# Mutating a minibinder against a Turicibacter sanguinis DUF3168 protein

The target was the DUF3168 domain-containing protein from Turicibacter sanguinis.

Target sequence: MSYQSYVTQILSDSRLTALLPNRTVYRLKAVSDVKVPYCTYLFYDESGAFYAEGKELETRHYIQIDINSNTDFTEIENVIRTLAKEQGWKKGAVYEDVDSQTGLLFKCLRFSFDY

Starting binder sequence: NSFSKKQRKSALKELLLVYIGGPVLEALLDRYVKQFLGPEERKLFEEIKKEVEEAKRKYKNGEISKEELNRESIKILRKYGADDAADELERELQ

Structure prediction before any mutation:
Amino acid sequence: MSYQSYVTQILSDSRLTALLPNRTVYRLKAVSDVKVPYCTYLFYDESGAFYAEGKELETRHYIQIDINSNTDFTEIENVIRTLAKEQGWKKGAVYEDVDSQTGLLFKCLRFSFDY
Amino acid sequence: NSFSKKQRKSALKELLLVYIGGPVLEALLDRYVKQFLGPEERKLFEEIKKEVEEAKRKYKNGEISKEELNRESIKILRKYGADDAADELERELQ
Repeated sequence: MSYQSYVTQILSDSRLTALLPNRTVYRLKAVSDVKVPYCTYLFYDESGAFYAEGKELETRHYIQIDINSNTDFTEIENVIRTLAKEQGWKKGAVYEDVDSQTGLLFKCLRFSFDY
Repeated sequence: NSFSKKQRKSALKELLLVYIGGPVLEALLDRYVKQFLGPEERKLFEEIKKEVEEAKRKYKNGEISKEELNRESIKILRKYGADDAADELERELQ
């Protein structure tokens, strides 16, 4: 199973998707009619994490998961953090702001994992 | 904002592949470009996007196939030295 499919499977957990009007998390792209709150994610780095005999056997992947909403998203954030913790993902930076083009609140949760 | 050069190049690859791969919300794409890319990567992204945009329009209109879109996009990516993205897109054709 690819690392992309691994992440997609984790973010398809019903605890998360039941909180989203569109019932899915999007890899970076969102369709033009997406309803808030919605989540997207992207991969922004990778590095060698484990080698044997000069061969990379595991890669460290860095992801950002974003929550976009015009209302409180504490429950969505807590579920994402729970899913990440269950998988042993390492926490990274957290950032939140208001998107100047859309007026939506957004929160960026960064994680890394070896796969 | 404190992304390394390696991270900016990796994010550039991801954003290019996502843009080529299908429809995106422009406002969301713009937010990620500003968040992850410095001026050099942003300039490169916009130049590639301009050239890919016509091929994407042709694909959307049924003038070319998905395979033809991907092959044209590989040519454009290599023209601009975005070889990491071109390599990954080429592997997806295999």

All structures and changes in binding described here were computed, not measured.

## E14D/L25Y/R31Q

The E14D/L25Y/R31Q mutant ranked far worse than the starting design and could not be placed reliably on the target. Originally, binder Glu14 formed a salt bridge with target Arg27, and binder Leu25 rested against target Ala30. Binder Arg31 paired with the target's Asp66 and Asp99, hydrogen-bonded to its Asn68 and lay against its Phe106. Shortening one charged side chain and neutralizing another probably undid this pairing, though no single mutation could be blamed.

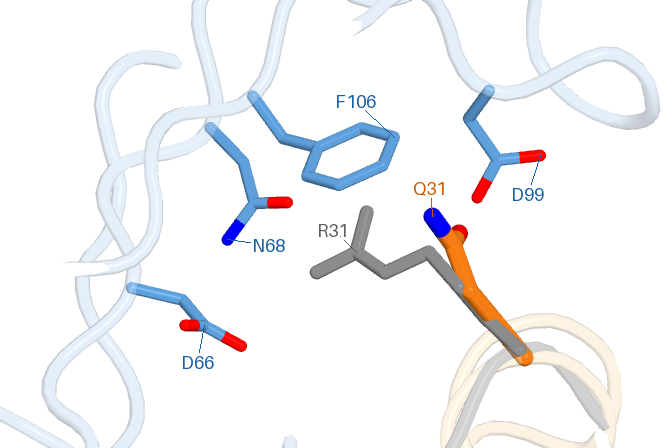
R31Q overlaid on the earlier pose, with the old side chain gray, the new one orange, and target Asp66, Asn68, Asp99 and Phe106 blue. Throughout, dashed lines are the polar contacts of just the one model drawn; only those that persist from model to model count as bonds in the text.

## L25N/Q35M

L25N/Q35M was predicted to improve binding and became the best design so far. In the binder's second helix, Gln35 had hydrogen-bonded to target Gln64; methionine instead settled against target Tyr95, Phe106 and Cys108. In the binder's loop, Asn25 only grazed target Leu28, Lys29 and Ala30. A flexible, nonpolar methionine suits an aromatic and sulfur-containing patch, making Q35M the likelier contributor, although the mutations were never separated.

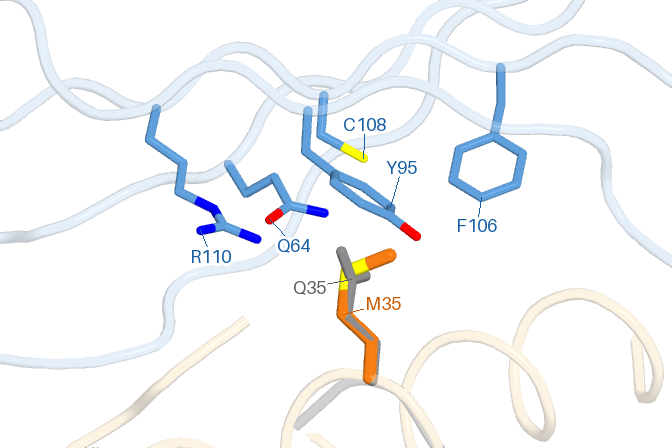
Q35M with target Gln64, Tyr95, Phe106, Cys108 and Arg110.

## Q7M

On its own, Q7M was predicted to weaken binding greatly. Gln7, in the binder's first helix, had both leaned on target Asp45 and hydrogen-bonded to it. Methionine kept the contact but cannot donate a hydrogen bond, which probably left the carboxylate poorly satisfied. Packing against target Arg27, Tyr44 and Asp99 also diminished elsewhere.

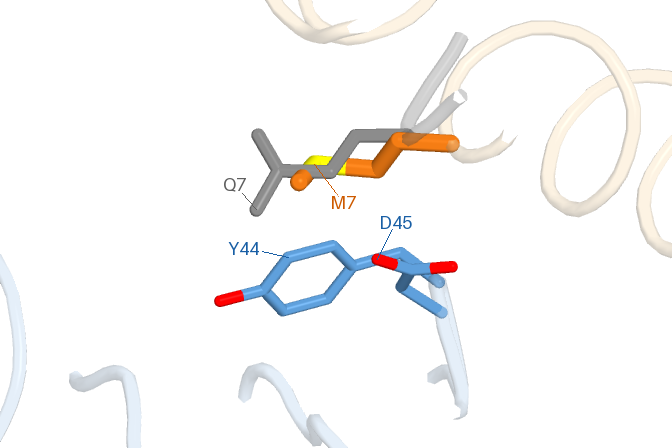
Q7M beside target Tyr44 and Asp45.

## D30Y/K34I

The D30Y/K34I pair ranked worse than the best design so far. Binder Asp30 had hydrogen-bonded to target Gln101, whereas tyrosine merely lay against it. Binder Lys34 had brushed the same glutamine, and isoleucine found no lasting partner. This polar target loop may offer little to hydrophobic side chains, but either mutation could have been responsible.

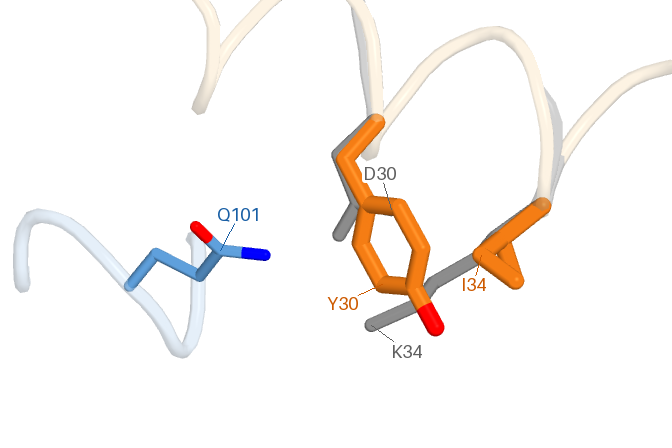
D30Y and K34I with target Gln101.

## V24L

V24L was predicted to destabilize the complex. Val24, in the binder's loop, had skimmed target Leu28, Lys29 and Ala30, and leucine still skimmed Leu28 and Ala30, so the local contacts explained little. The binder's first helix lost some packing against target Leu42, Phe43 and Tyr44, suggesting that the larger residue shifted how the binder sat.

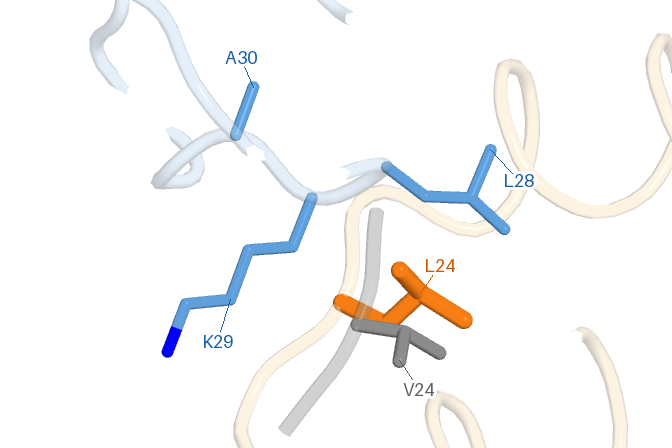
V24L next to target Leu28, Lys29 and Ala30.

## F3L/Y32P

With F3L/Y32P, the design ranked far worse, and no dependable model of the complex emerged. Binder Phe3 had rested on target Tyr44 and Arg110. Binder Tyr32 had contacted the target's Leu28, Leu42 and Asp66 while hydrogen-bonding to its Thr40 and Asp66. Proline lacks the aromatic ring and hydroxyl and tends to break helices, so it was the main suspect, although F3L may have contributed.

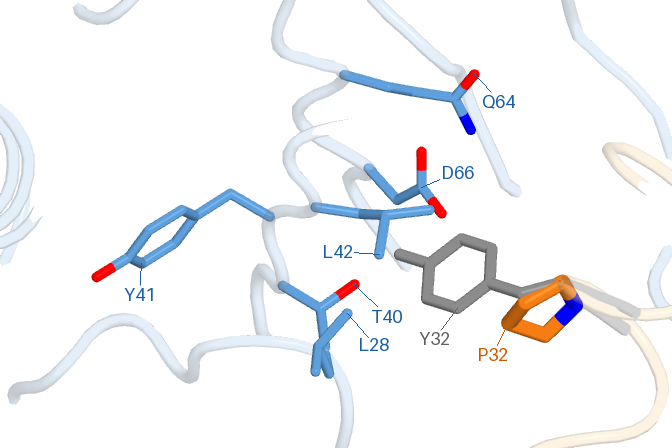
Y32P among target Leu28, Thr40, Leu42 and Asp66.

## N1D/V24L/L28W

N1D/V24L/L28W was predicted to impair binding severely, leaving the binder's placement uncertain. Binder Asn1 had hydrogen-bonded to target Arg110, and the binder's Leu28 had fitted against the target's Leu28 and Tyr38. Tryptophan may have been too bulky there, compounding the cost already seen for V24L alone.

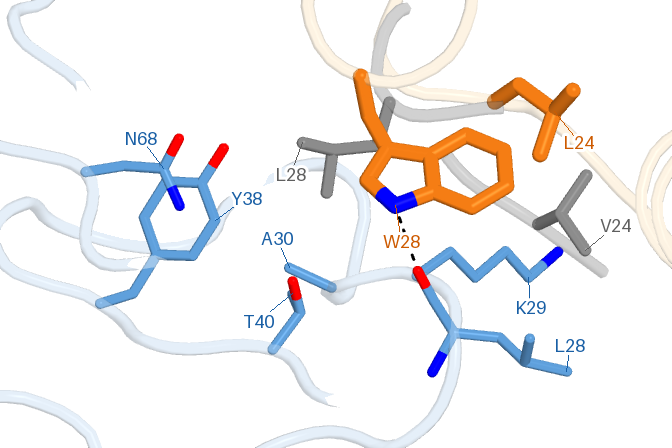
L28W and V24L with target Leu28, Lys29, Ala30, Tyr38, Thr40 and Asn68.

## Q7N/D30H

The Q7N/D30H mutant ranked far worse. Binder Asn7 preserved the hydrogen bond to target Asp45, while binder His30 touched target Gln101 without aspartate's hydrogen bond. Binder Asn1 and Phe3 also lost their contacts with target Arg110. Reaching its partner with a shorter amide might have displaced the binder's N-terminus, but the contacts did not clearly explain so large a drop.

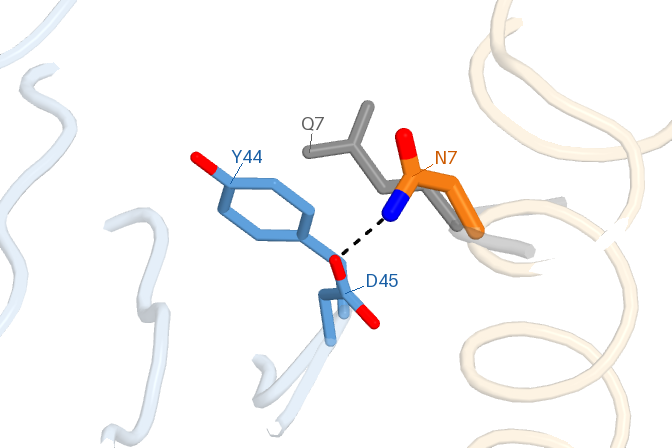
Q7N alongside target Tyr44 and Asp45.

## S10F

S10F was predicted to strengthen binding and was carried forward with L25N/Q35M. Ser10, in the binder's first helix, had hydrogen-bonded to the backbone of target Tyr44. Phenylalanine gave up that bond and spread across target Phe43, Tyr44, Asp45 and Glu46. Covering this stretch of strand with a broad ring apparently outweighed both the bond and some packing lost nearby.

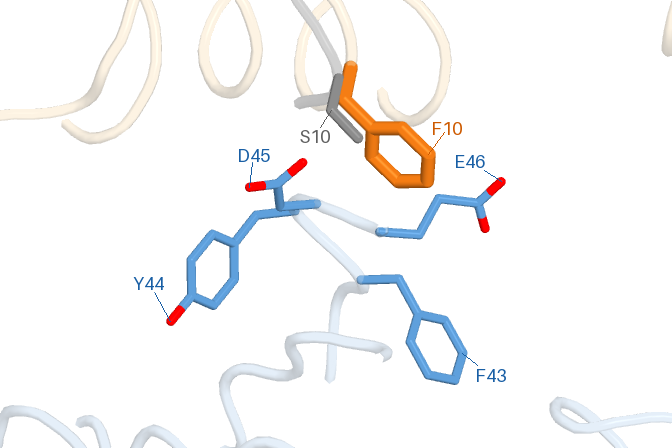
S10F against target Phe43, Tyr44, Asp45 and Glu46.

## A27L/R31L

Against the new best design so far, A27L/R31L ranked worse. Binder Leu27, like the alanine before it, made only glancing contact with target Gln101 and Thr102. Binder Leu31 still reached the target's Phe106 but surrendered the salt bridges to its Asp66 and Asp99 and the hydrogen bond to its Asn68. Nonpolar contact seemed an inadequate substitute for charge at this acidic site.

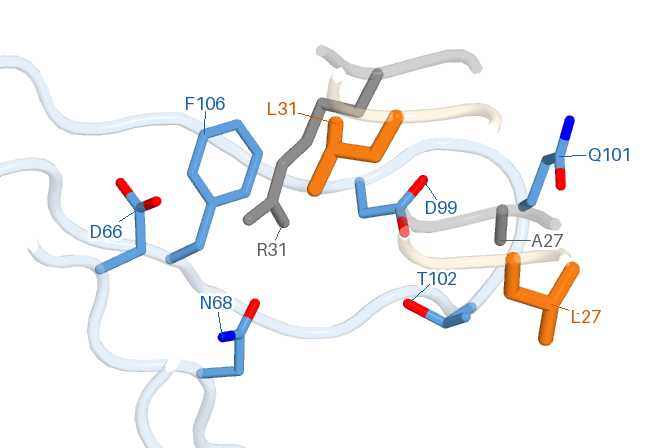
R31L and A27L with target Asp66, Asn68, Asp99, Gln101, Thr102 and Phe106.

## F10E/A27F/R31N

F10E/A27F/R31N was predicted to destabilize the complex greatly and gave no trustworthy binding geometry. It removed the binder's Phe10 ring from beside target Asp45 and Glu46, took away the positive charge facing target Asp66 and Asp99, and added bulk near target Gln101. A more negative binder plausibly matched these acidic patches poorly.

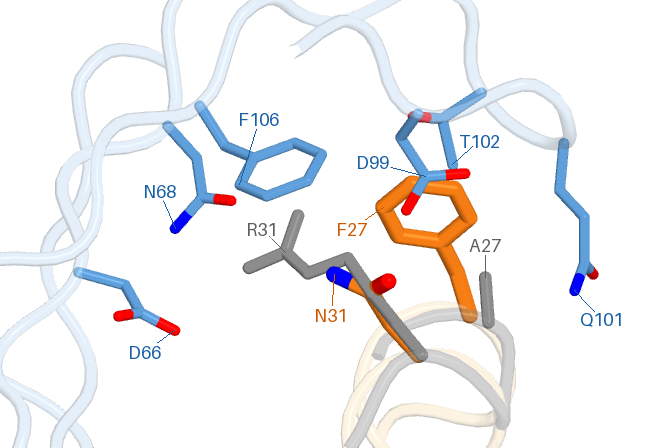
R31N and A27F superimposed on the earlier pose, with target Asp66, Asn68, Asp99, Gln101, Thr102 and Phe106.

## R31Q

R31Q alone ranked worse. Binder Gln31 retained the hydrogen bond to target Asn68 but lost the salt bridges to target Asp66 and Asp99 and the packing against target Phe106. Leucine had preserved some of arginine's nonpolar contact and glutamine some of its polar contact, which suggested that the site favors length, hydrogen bonding and positive charge together.

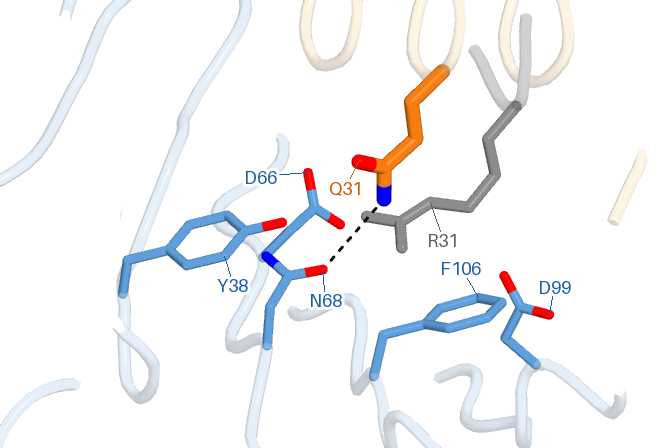
R31Q among target Tyr38, Asp66, Asn68, Asp99 and Phe106.

## V18I/D30R/L69K

V18I/D30R/L69K was predicted to stabilize the complex, and all three mutations joined the best design so far. Binder Ile18 lay against target Arg27 as well as target Leu28, which valine had already reached. Binder Arg30 hydrogen-bonded to target Gln101, as aspartate had, and also packed alongside it, while the backbone of binder Ala27 gained a hydrogen bond to that glutamine. Position 69, in the binder's fourth helix, made no persistent target contact before or after. The gain therefore probably came from V18I, D30R or both.

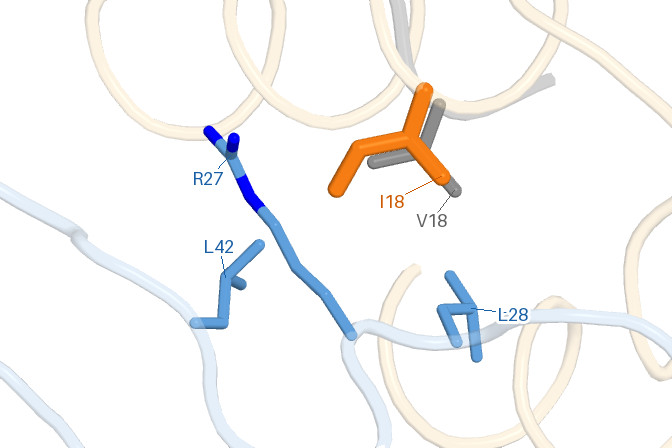
V18I with target Arg27, Leu28 and Leu42.

## F10V/Y32V

The F10V/Y32V mutant ranked far worse than this updated design. Binder Val10 stayed against target Tyr44, Asp45 and Glu46 but fell short of target Phe43. Binder Val32 still touched target Leu28 and Leu42 but could not hydrogen-bond to target Thr40 and Asp66. New polar contacts elsewhere, including a salt bridge from binder Lys13 to target Glu46, apparently did not make up for shrinking both aromatics.

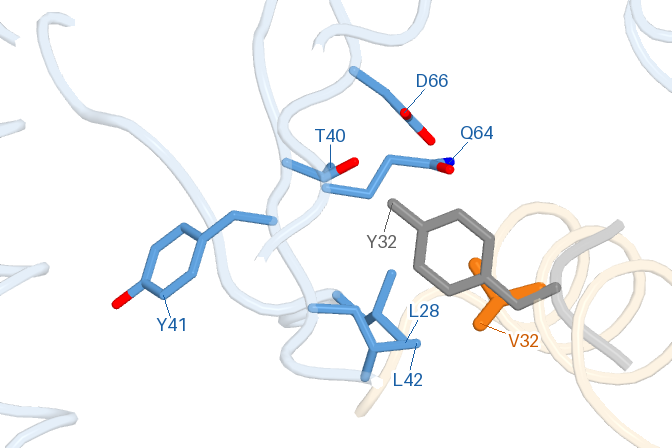
Y32V with target Leu28, Thr40, Leu42 and Asp66.

## F10E

By itself, F10E was predicted to weaken binding sharply. Along the strand that phenylalanine had covered, binder Glu10 packed only against target Asp45, and its carboxylate sat close to that of target Glu46. Lost packing and charge repulsion probably acted together.

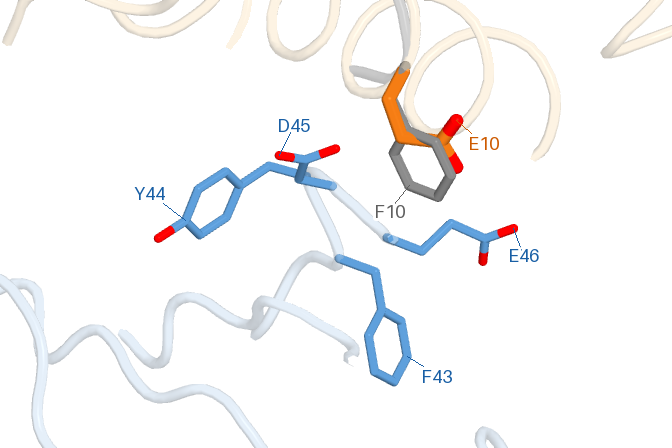
F10E beside target Phe43, Tyr44, Asp45 and Glu46.

## K6R/F10K/L29M

K6R/F10K/L29M ranked far worse. Binder Arg6 kept lysine's salt bridge to target Asp45 but not its hydrogen bond to the backbone of target Glu46. Binder Lys10 found no stable partner despite the acidic residues on that strand, and binder Met29 lost leucine's faint contact with target Leu28. The salt bridge from binder Glu14 to target Arg27 also disappeared. Positive charge seemed unable to replace the ring, though the other mutations clouded that reading.

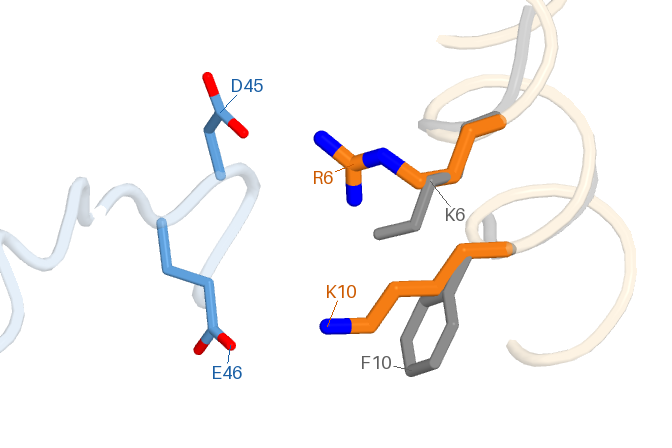
F10K and K6R near target Asp45 and Glu46, with the old binder overlaid on the new pose.

## F10Y

F10Y was predicted to leave binding essentially unchanged, so phenylalanine stayed. Binder Tyr10 covered the same target residues, Phe43 through Glu46, and added a hydrogen bond to Glu46. The ring appeared to be what mattered; the new bond may only have repaid the cost of removing water from its partners.

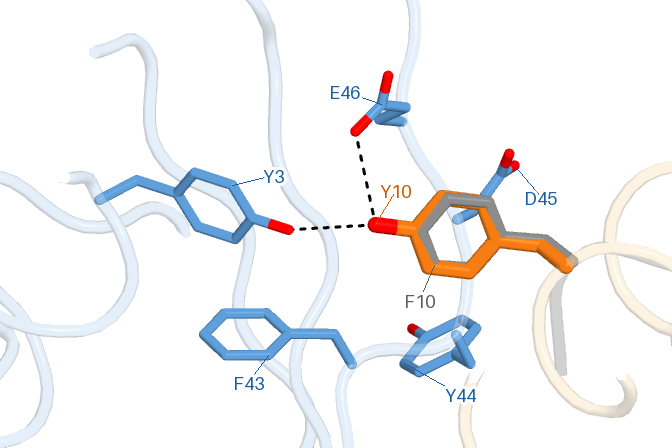
F10Y with target Tyr3, Phe43, Tyr44, Asp45 and Glu46.

## F10S/Y32F

F10S/Y32F was predicted to impair binding greatly. Restored to serine, binder position 10 only brushed target Tyr44, Asp45 and Glu46. Binder Phe32 remained against the target's Leu28 and Asp66 but lost contact with its Leu42 and the hydrogen bonds to its Thr40 and Asp66. Serine had already ranked below phenylalanine, so the missing hydroxyl's share of the loss remained uncertain.

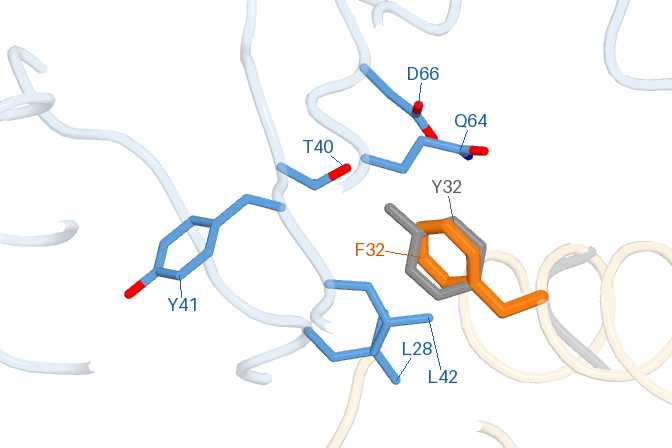
Y32F among target Leu28, Thr40, Leu42 and Asp66.

## S10F/V18I/L25N/D30R/Q35M/L69K

The best design overall carried S10F/V18I/L25N/D30R/Q35M/L69K. It ranked far better than the starting design, and its interface was modelled with confidence.

Final binder sequence: NSFSKKQRKFALKELLLIYIGGPVNEALLRRYVKMFLGPEERKLFEEIKKEVEEAKRKYKNGEISKEEKNRESIKILRKYGADDAADELERELQ

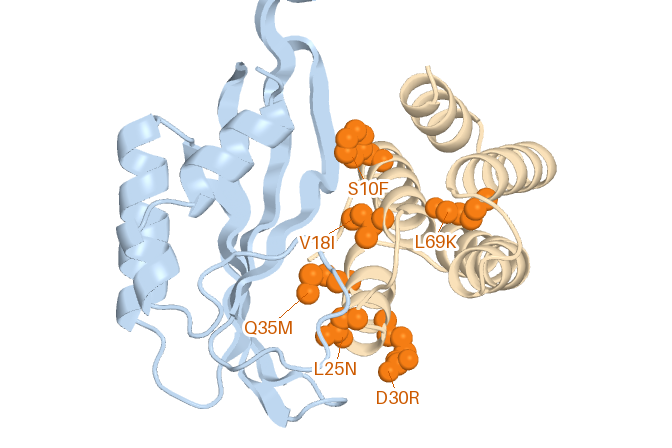
The whole final complex, with the target pale blue, the binder pale orange and side chains that differ from the start as orange spheres.

The predictions favored a binder that laid two helices across the target's strands. On the first helix, the clearest preference was for an aromatic ring at position 10, phenylalanine or tyrosine, covering target Phe43 through Glu46. Around it, the preferred design had binder Lys6 and Gln7 bonding to target Asp45, binder Glu14 pairing with target Arg27, and nonpolar binder Leu15 and Ile18 against target Leu42 and Leu28, respectively.

On the second helix, the predictions favored binder Arg31 facing target Asp66 and Asp99. Binder Tyr32 also appeared important, combining packing with hydrogen bonds to target Thr40 and Asp66, although it was never mutated alone. The preferred design placed a hydrogen-bonding side chain at binder position 30 beside target Gln101, binder Met35 on target Tyr95, Phe106 and Cys108, and binder Phe36 on target Leu42 and Tyr44.

Single binder mutations argued against methionine at position 7, serine or glutamate at 10, leucine at 24 and loss of the charge at 31. Combined mutations argued, less directly, against valine or lysine at 10, tryptophan at 28 and any tested replacement of Tyr32. Overall, the predictions favored broader packing so long as the key polar contacts to the target's aspartates were preserved.